Fitting a small binder to a HAD family hydrolase

How does a protein grip a surface that is part greasy, part acidic and part bare backbone? This site on a HAD family hydrolase from Burkholderiaceae combines a strand with neighboring helices and loops. Covering its nonpolar side chains can pay, but polar groups that lose their water need new partners.

Target sequence: MAIDAIVANMDSVWTAGGEDTKQAAHYVHDASLKRFLQTMRDDGYPLALVSDLDAARLNDAIADKLGDEGVTYFSSILSSGASESRYAMALHTLATPAHRVVAVSAEEGGFEEARSSGITQCVALRDALRHASAPFGRAHSYDR

Starting binder, a 94-residue minibinder: MPVLRRRIGKAYVDIHFSPYPPRPGEKGPALFINVKLKTEKGRWESYNIILSEKGIEFVGDVDEELKEFLKELVRELAEKYKEEFEPYRKYLEA

Here is the predicted structure of the unmutated complex.
């Protein structure tokens, strides 16, 4: 089934710190992330970012990881502080049915929340980065 | 619906509007407004604004000085994009 938009949760990317974390097997390197984001933008995929961080912390973290223009990679950015589920808000801002959206997450908790909002196609961020030219060919449906 | 998603293409501001259904506890529709602006330090930052029957609300913590700037921006956008804002104009009245 074709994918029209992306909802991403990358909180572990934003909160990773220290040189020791840069050696971890799951560390997300700046260049890999930027390449993925640039490819999605170039291919015309709207990308909503969801996060548990408040807006100020998220703006800082995105700038630290992706540079001063980092927030412009995302069509919408849903930080903490709203009364609604951020995934539900993301779907509304993308104006895309949940079954045509892929959820990309750096952590397992993001898949659970995405599925609660009706998103059935989920891809680990690591996998999406590894196959940037065809990142959703390995999507996993996590039926529960 | 992507109908009201727009990039307002000045070099320093990138704004997207999204029609939003009535929020829990509200009867009327809302307008979700994502504002990306270039700060004086050169960094782009993203802020979310909800325009609803409760007026102009910010998602999360926003500095009070910035809130006033963003409120004025929303009012200017409503004048510039009258058709897009028509369902929500009553929410801007004092």

Every structure and outcome here comes from computer prediction, and none has been tested in the laboratory. Each variant is compared with its parent, the best design up to that point.

1. What does G42R do at a binder strand position that only grazes target D68? Predicted affinity falls. The arginine finds no steady partner, and neighboring binder R43 gains a salt bridge to target D64 while losing its packing on D60. Replacing a flexible glycine may disturb this stretch of strand.

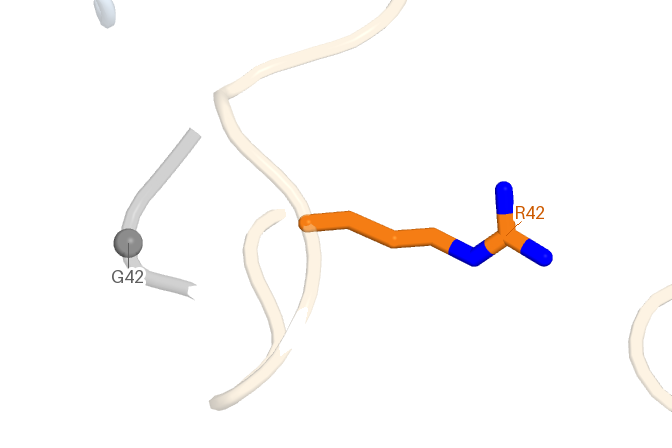
G42R is shown with the old binder laid onto the new pose and no target residue near enough to draw; in the close-ups, old side chains are gray, new ones orange and target residues blue. In every panel, a dashed line is a polar contact in that particular model; the text goes by what most predictions agree on, which may be fewer bonds.

2. How does S46A+Y47K+V59I fare? Binder S46 makes a backbone hydrogen bond to target N59 and packs on V71 and I77; binder Y47 grazes target N59, and binder V59 rests on target G81 and A82. The modelled interaction gets much weaker. A46 and I59 hardly reach the target, and K47 has no steady contact. Loosening the strand around position 46 is a plausible cause, though the substitutions are not separated.

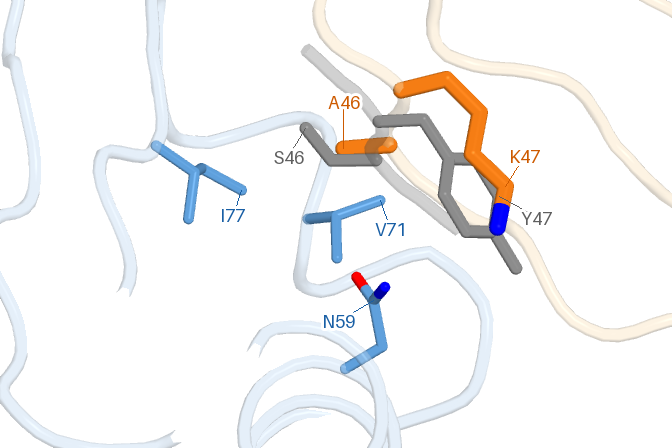
S46A and Y47K are shown with target N59, V71 and I77.

3. What follows from R5L+H16R+R43L? Binder R5 has no steady contact, H16 brushes target S75, and R43 forms a salt bridge with target D60 while packing on A63 and D68. Predicted affinity is lower. L5 stays off the target, R16 packs on target S75, and L43 keeps only target D68. Leucine cannot pair with an acid, so the lost salt bridge is the likeliest explanation.

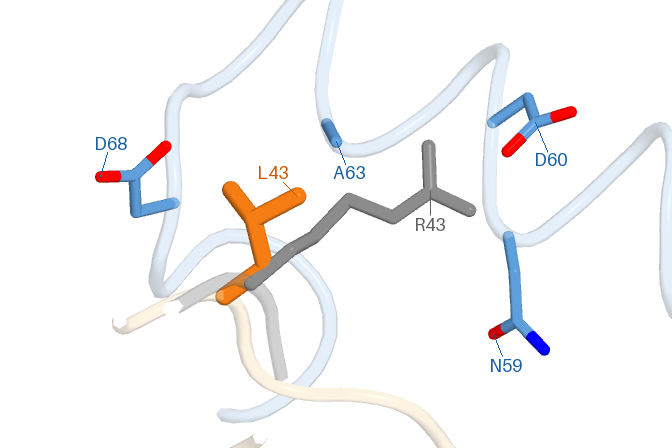
R43L is shown with target N59, D60, A63 and D68.

4. What about M1K+Y20V+I50M? Binder M1 makes no steady contact, Y20 hydrogen-bonds to target E84 and packs on E84, M89 and H92, and I50 skims target M89. Predicted affinity rises, and this variant becomes the parent. The pose shifts: binder V20, M50 and R23 pack on target H92, and the backbone of binder P21 hydrogen-bonds to it, while K1 stays free. A better fit around the histidine may be responsible, but no single substitution can take the credit.

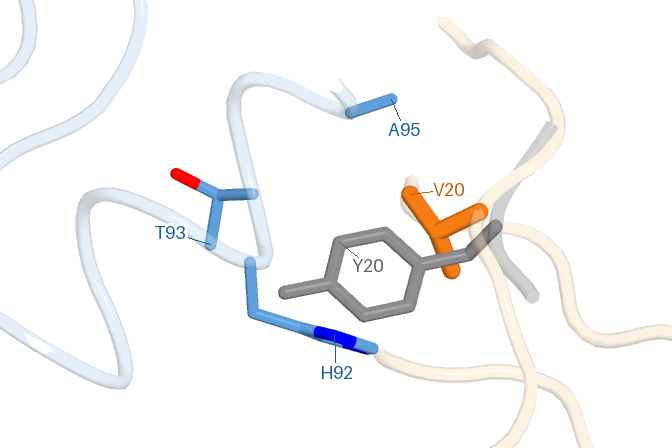
Y20V is shown with target H92, T93 and A95, the old binder laid onto the new pose.

5. Is G60T a useful change in the binder loop that passes lightly over target G81 and A82? The predicted effect is negative. Threonine makes no steady contact, and binder K36 loses its packing on target V71. The loop may need a backbone shape that glycine adopts more easily than a branched residue.

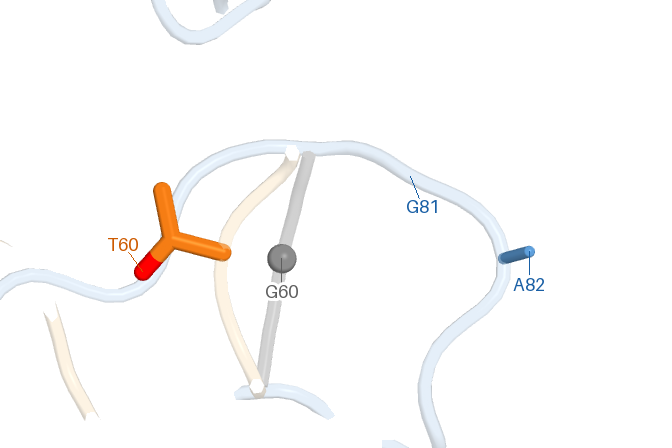
G60T is shown with target G81 and A82.

6. Where does P19V+G42K+M50Y lead? Binder P19 and G42 just reach target A95 and D68, respectively, and M50 packs on target H92. This variant is far less likely to bind, by the model. V19 and K42 remain marginal, while Y50 packs on target M89 and H92 and hydrogen-bonds to H92. Binder P21 and N34 lose their hydrogen bonds to the target. The ring may displace its neighbors, though either other substitution could contribute.

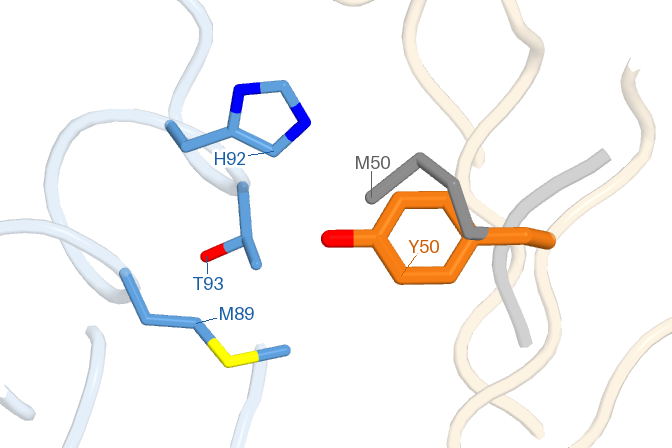
M50Y is shown with target M89, H92 and T93.

7. What happens with M50N alone, which puts a short amide where the binder's methionine lies against target H92? Predicted affinity falls sharply. Asparagine hydrogen-bonds to H92 but gives up the packing. The position probably needs a flexible, nonpolar side chain more than a polar partner for the histidine.

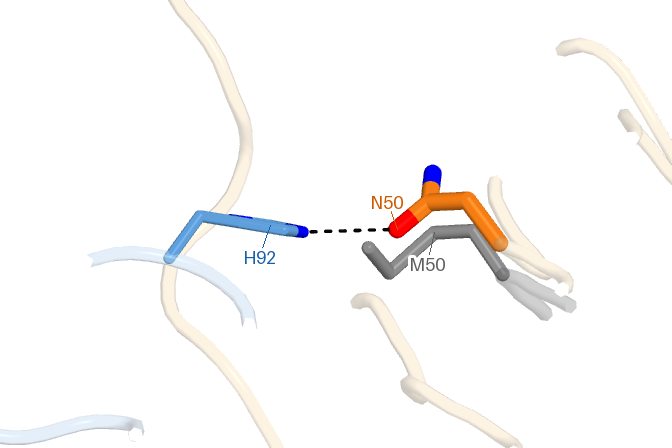
M50N is shown with target H92.

8. Does H16K matter, at a binder strand position that has no steady contact in this parent? Predicted affinity is about the same. Lysine also stays clear of the target, which probably explains the indifference, and the parent is kept.

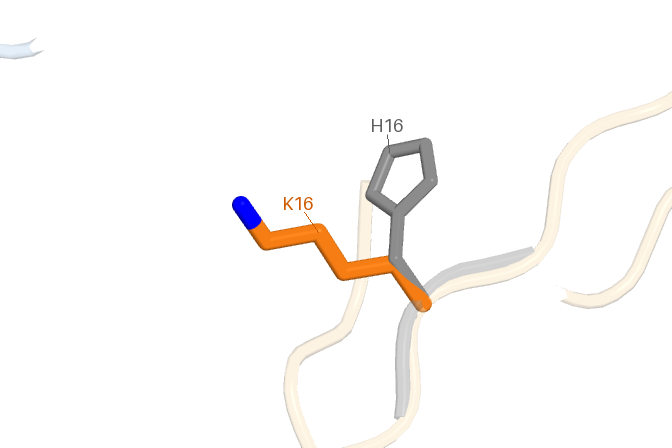
H16K is shown with no target residue close enough to draw.

9. How does the complex respond to P22I+F32E+R43Q? Binder P22 grazes target H92, F32 packs on target S76 and T93, and R43 pairs with target D60 and packs on A63. The predicted effect is strongly negative. No reliable pose emerges, so new contacts cannot be read. Putting a charge in place of a packed ring and removing the salt bridge could both be costly.

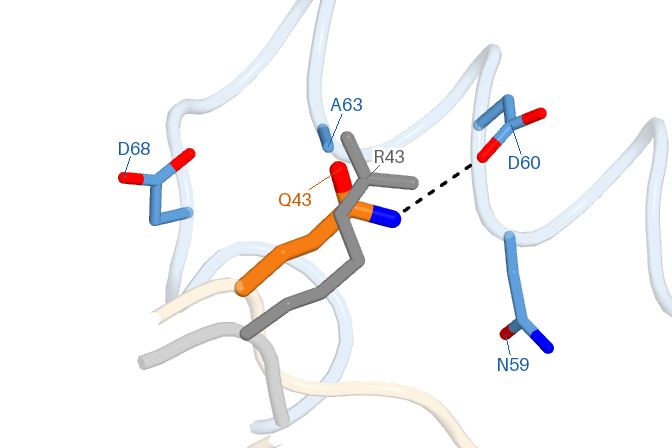
R43Q is shown with target N59, D60, A63 and D68.

10. What does V20I bring, adding a carbon to the binder valine that packs on target H92? The modelled interaction is essentially unchanged. Isoleucine keeps H92 and also reaches target A95, suggesting spare room that is worth little to fill. Valine stays.

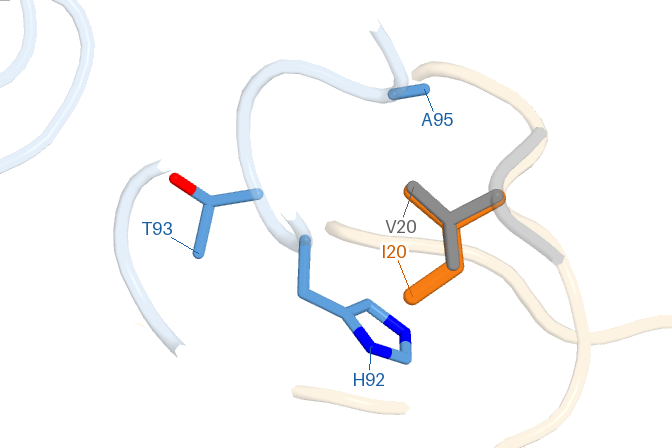
V20I is shown with target H92, T93 and A95.

11. What is the effect of N34Q, lengthening a binder amide that hydrogen-bonds to the backbone of target S75? Predicted affinity is higher, and the substitution is carried forward. Glutamine bonds to the backbone of target I77 and packs on S76 and T93. The pose shifts, bringing binder F32 onto target L78 and binder V20 onto target M89, although binder P21 loses its hydrogen bond. The extra reach seems to let the amide bind the target's strand while nearby nonpolar groups settle together.

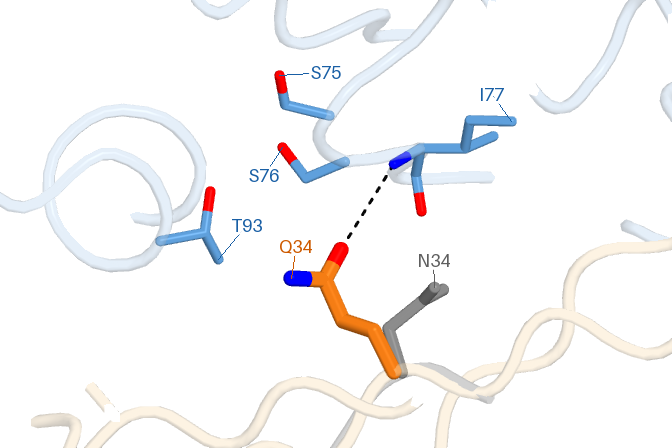
N34Q is shown with target S75, S76, I77 and T93, the old binder laid onto the new pose.

12. How does H16R+V20Y+V59I compare? Binder H16 has no steady contact, V20 packs on target M89 and H92, and V59 covers target G81 and A82. Predicted affinity holds level, so the parent stays. R16 hydrogen-bonds to the backbone of target T93, while Y20 and I59 keep their predecessors' partners. Tyrosine is tolerated in this company, a reason not to credit the earlier gain to Y20V alone.

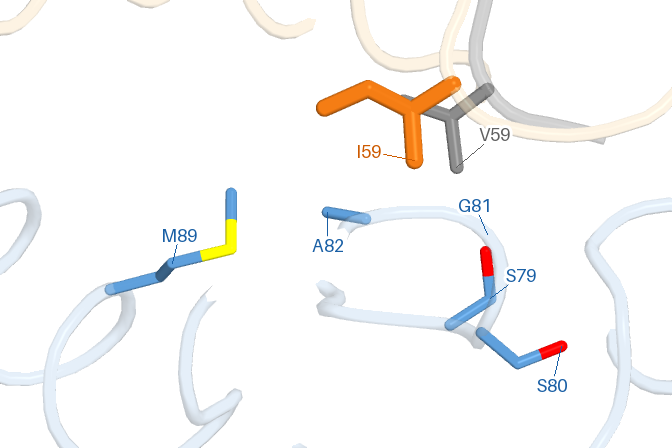
V59I is shown with target S79, S80, G81, A82 and M89.

13. And what of V59I by itself, where the binder's valine meets target G81 and A82? The predicted effect is neutral, and it is not kept. Isoleucine covers the same residues, and binder W44 gains a hydrogen bond to target E69. Either branched nonpolar residue appears to serve, which points suspicion in variant 2 toward S46A or Y47K.

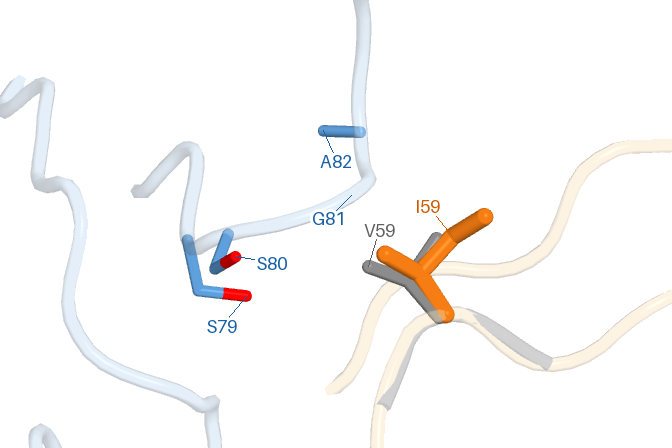
V59I is shown with target S79, S80, G81 and A82.

14. What comes of F32H+E45K+D61N? Binder F32 packs on target L78, A82, M89 and T93, and E45 on target N59. Binder D61 makes a backbone hydrogen bond to target D54, despite their like charges. Predicted affinity is much lower, with no dependable pose. Histidine may be too polar for the phenylalanine's greasy patch, and any benefit from removing the charge repulsion cannot be seen in this combination.

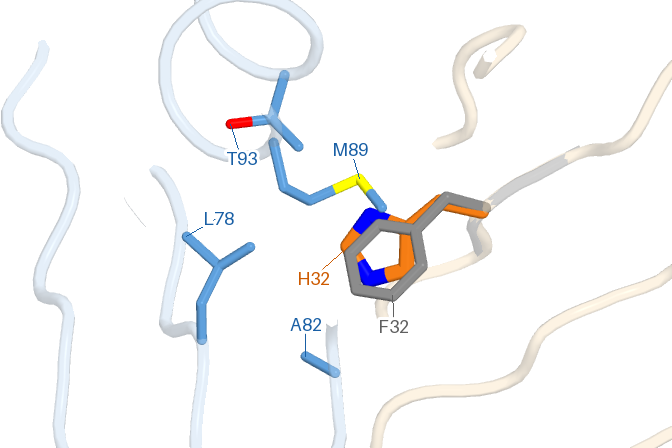
F32H is shown with target L78, A82, M89 and T93, the variant laid onto the parent's pose.

15. What does S18G+K41R+M50F do to residues that touch the target only lightly? Binder S18 skims target H92 and T93, K41 skims target D68, and M50 now just reaches target A82 and M89. By the model, binding becomes far less likely, and the binder has no convincing placement. The old contacts do not explain this. Glycine may loosen its strand, or the rigid ring may fit poorly at position 50.

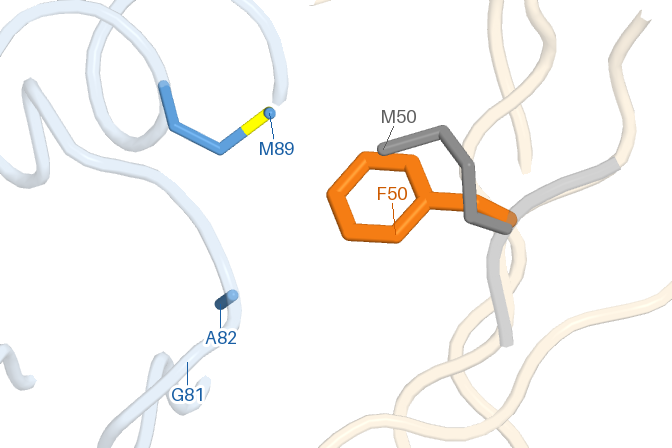
M50F is shown with target G81, A82 and M89, the variant laid onto the parent's pose.

16. How does W44K+M50F+V59T turn out? Binder W44 pairs backbone to backbone with target D68 and packs on E69, V71 and T72. Binder M50 grazes target A82 and M89, and V59 sits on target G81 and A82. The modelled interaction weakens greatly, and the pose is uncertain. Lysine probably cannot replace tryptophan's broad surface, but M50F, shared with the previous variant, is also suspect, and threonine makes a nonpolar contact more polar.

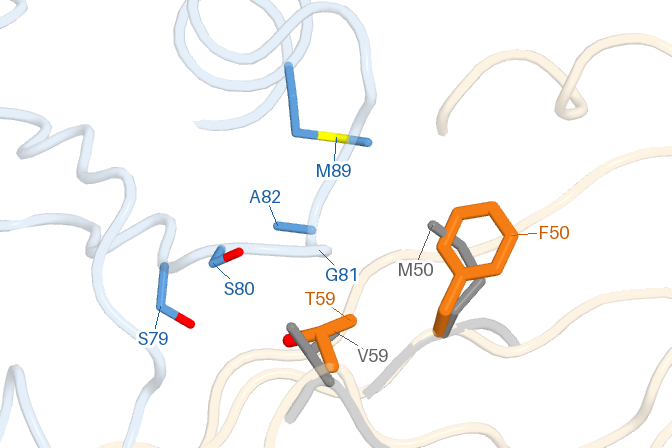
V59T and M50F are shown with target S79, S80, G81, A82 and M89, the variant laid onto the parent's pose.

17. Does S18E make a difference where the binder's serine brushes target H92 and T93? Predicted affinity hardly moves. Glutamate packs on H92, but this peripheral contact seems to be worth little, and serine is retained.

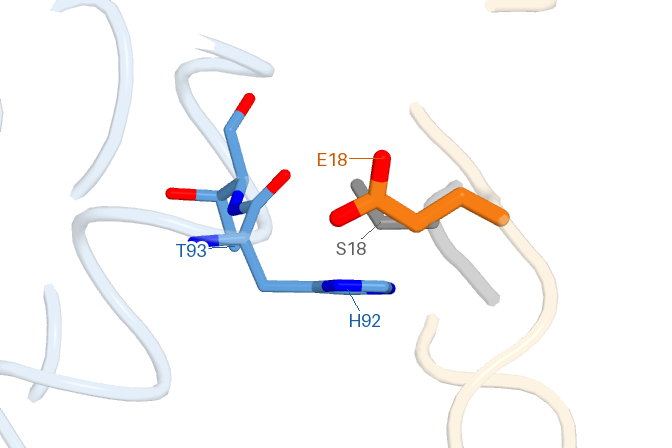
S18E is shown with target H92 and T93.

18. What happens with S18E+V20R+L31F? Binder S18 lies lightly against target H92 and T93, V20 packs on target M89 and H92, and L31 has no steady contact. Predicted affinity falls. E18 hydrogen-bonds to target H92, but R20 packs only on M89, binder P21 also leaves H92, and F31 stays off the target. Since S18E alone is neutral, arginine disrupting the nonpolar packing is a reasonable guess, though L31F could disturb the binder's fold.

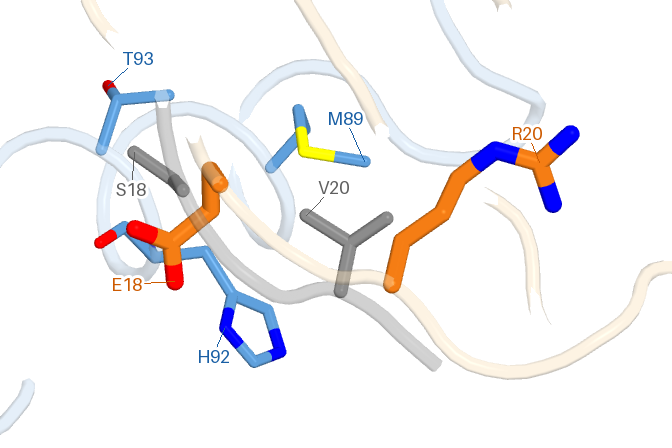
V20R and S18E are shown with target M89, H92 and T93.

The best design is variant 11, which carries M1K+Y20V+N34Q+I50M. Its predicted affinity is far higher than that of the starting binder, and its interface is modelled with confidence.

Final sequence: KPVLRRRIGKAYVDIHFSPVPPRPGEKGPALFIQVKLKTEKGRWESYNIMLSEKGIEFVGDVDEELKEFLKELVRELAEKYKEEFEPYRKYLEA

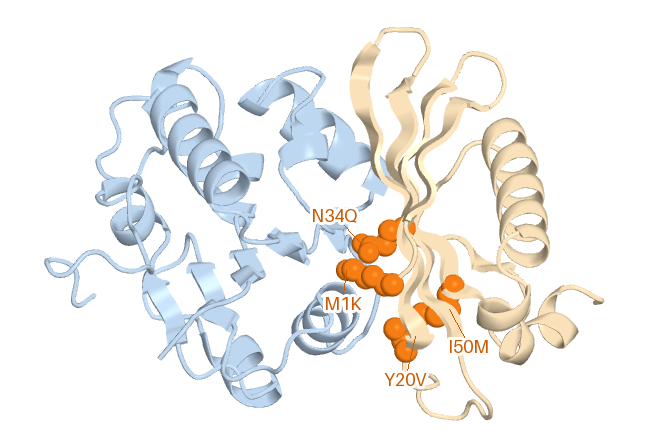
The final complex is shown with the target pale blue, the binder pale orange and the side chains that differ from the start as orange spheres.

What does this target want? Along its exposed backbone, the predictions favor polar side chains of the right reach: binder Q34 and N48 bond to target I77, and binder K36 to target F74 and S75. Glutamine at 34 is the only gain traced to a single substitution. At the acidic end, they favor binder R43 paired with target D60, and W44 and S46 holding the strand against target D68 and N59, with the tryptophan covering target V71 and T72.

Over target L78, A82, M89, H92 and T93, the predictions favor nonpolar cover from the binder: phenylalanine at 32, valine or isoleucine at 20 and methionine at 50, with valine or isoleucine at 59 over target G81 and A82. Binder positions 16 and 18 tolerate the charged residues tried there. The clearest things to avoid are asparagine at 50, arginine at 42 and threonine at 60, each unfavorable alone. Combined substitutions also argue, less firmly, against rings at 50, polar residues at 32, arginine at 20, and giving up R43, W44 or S46.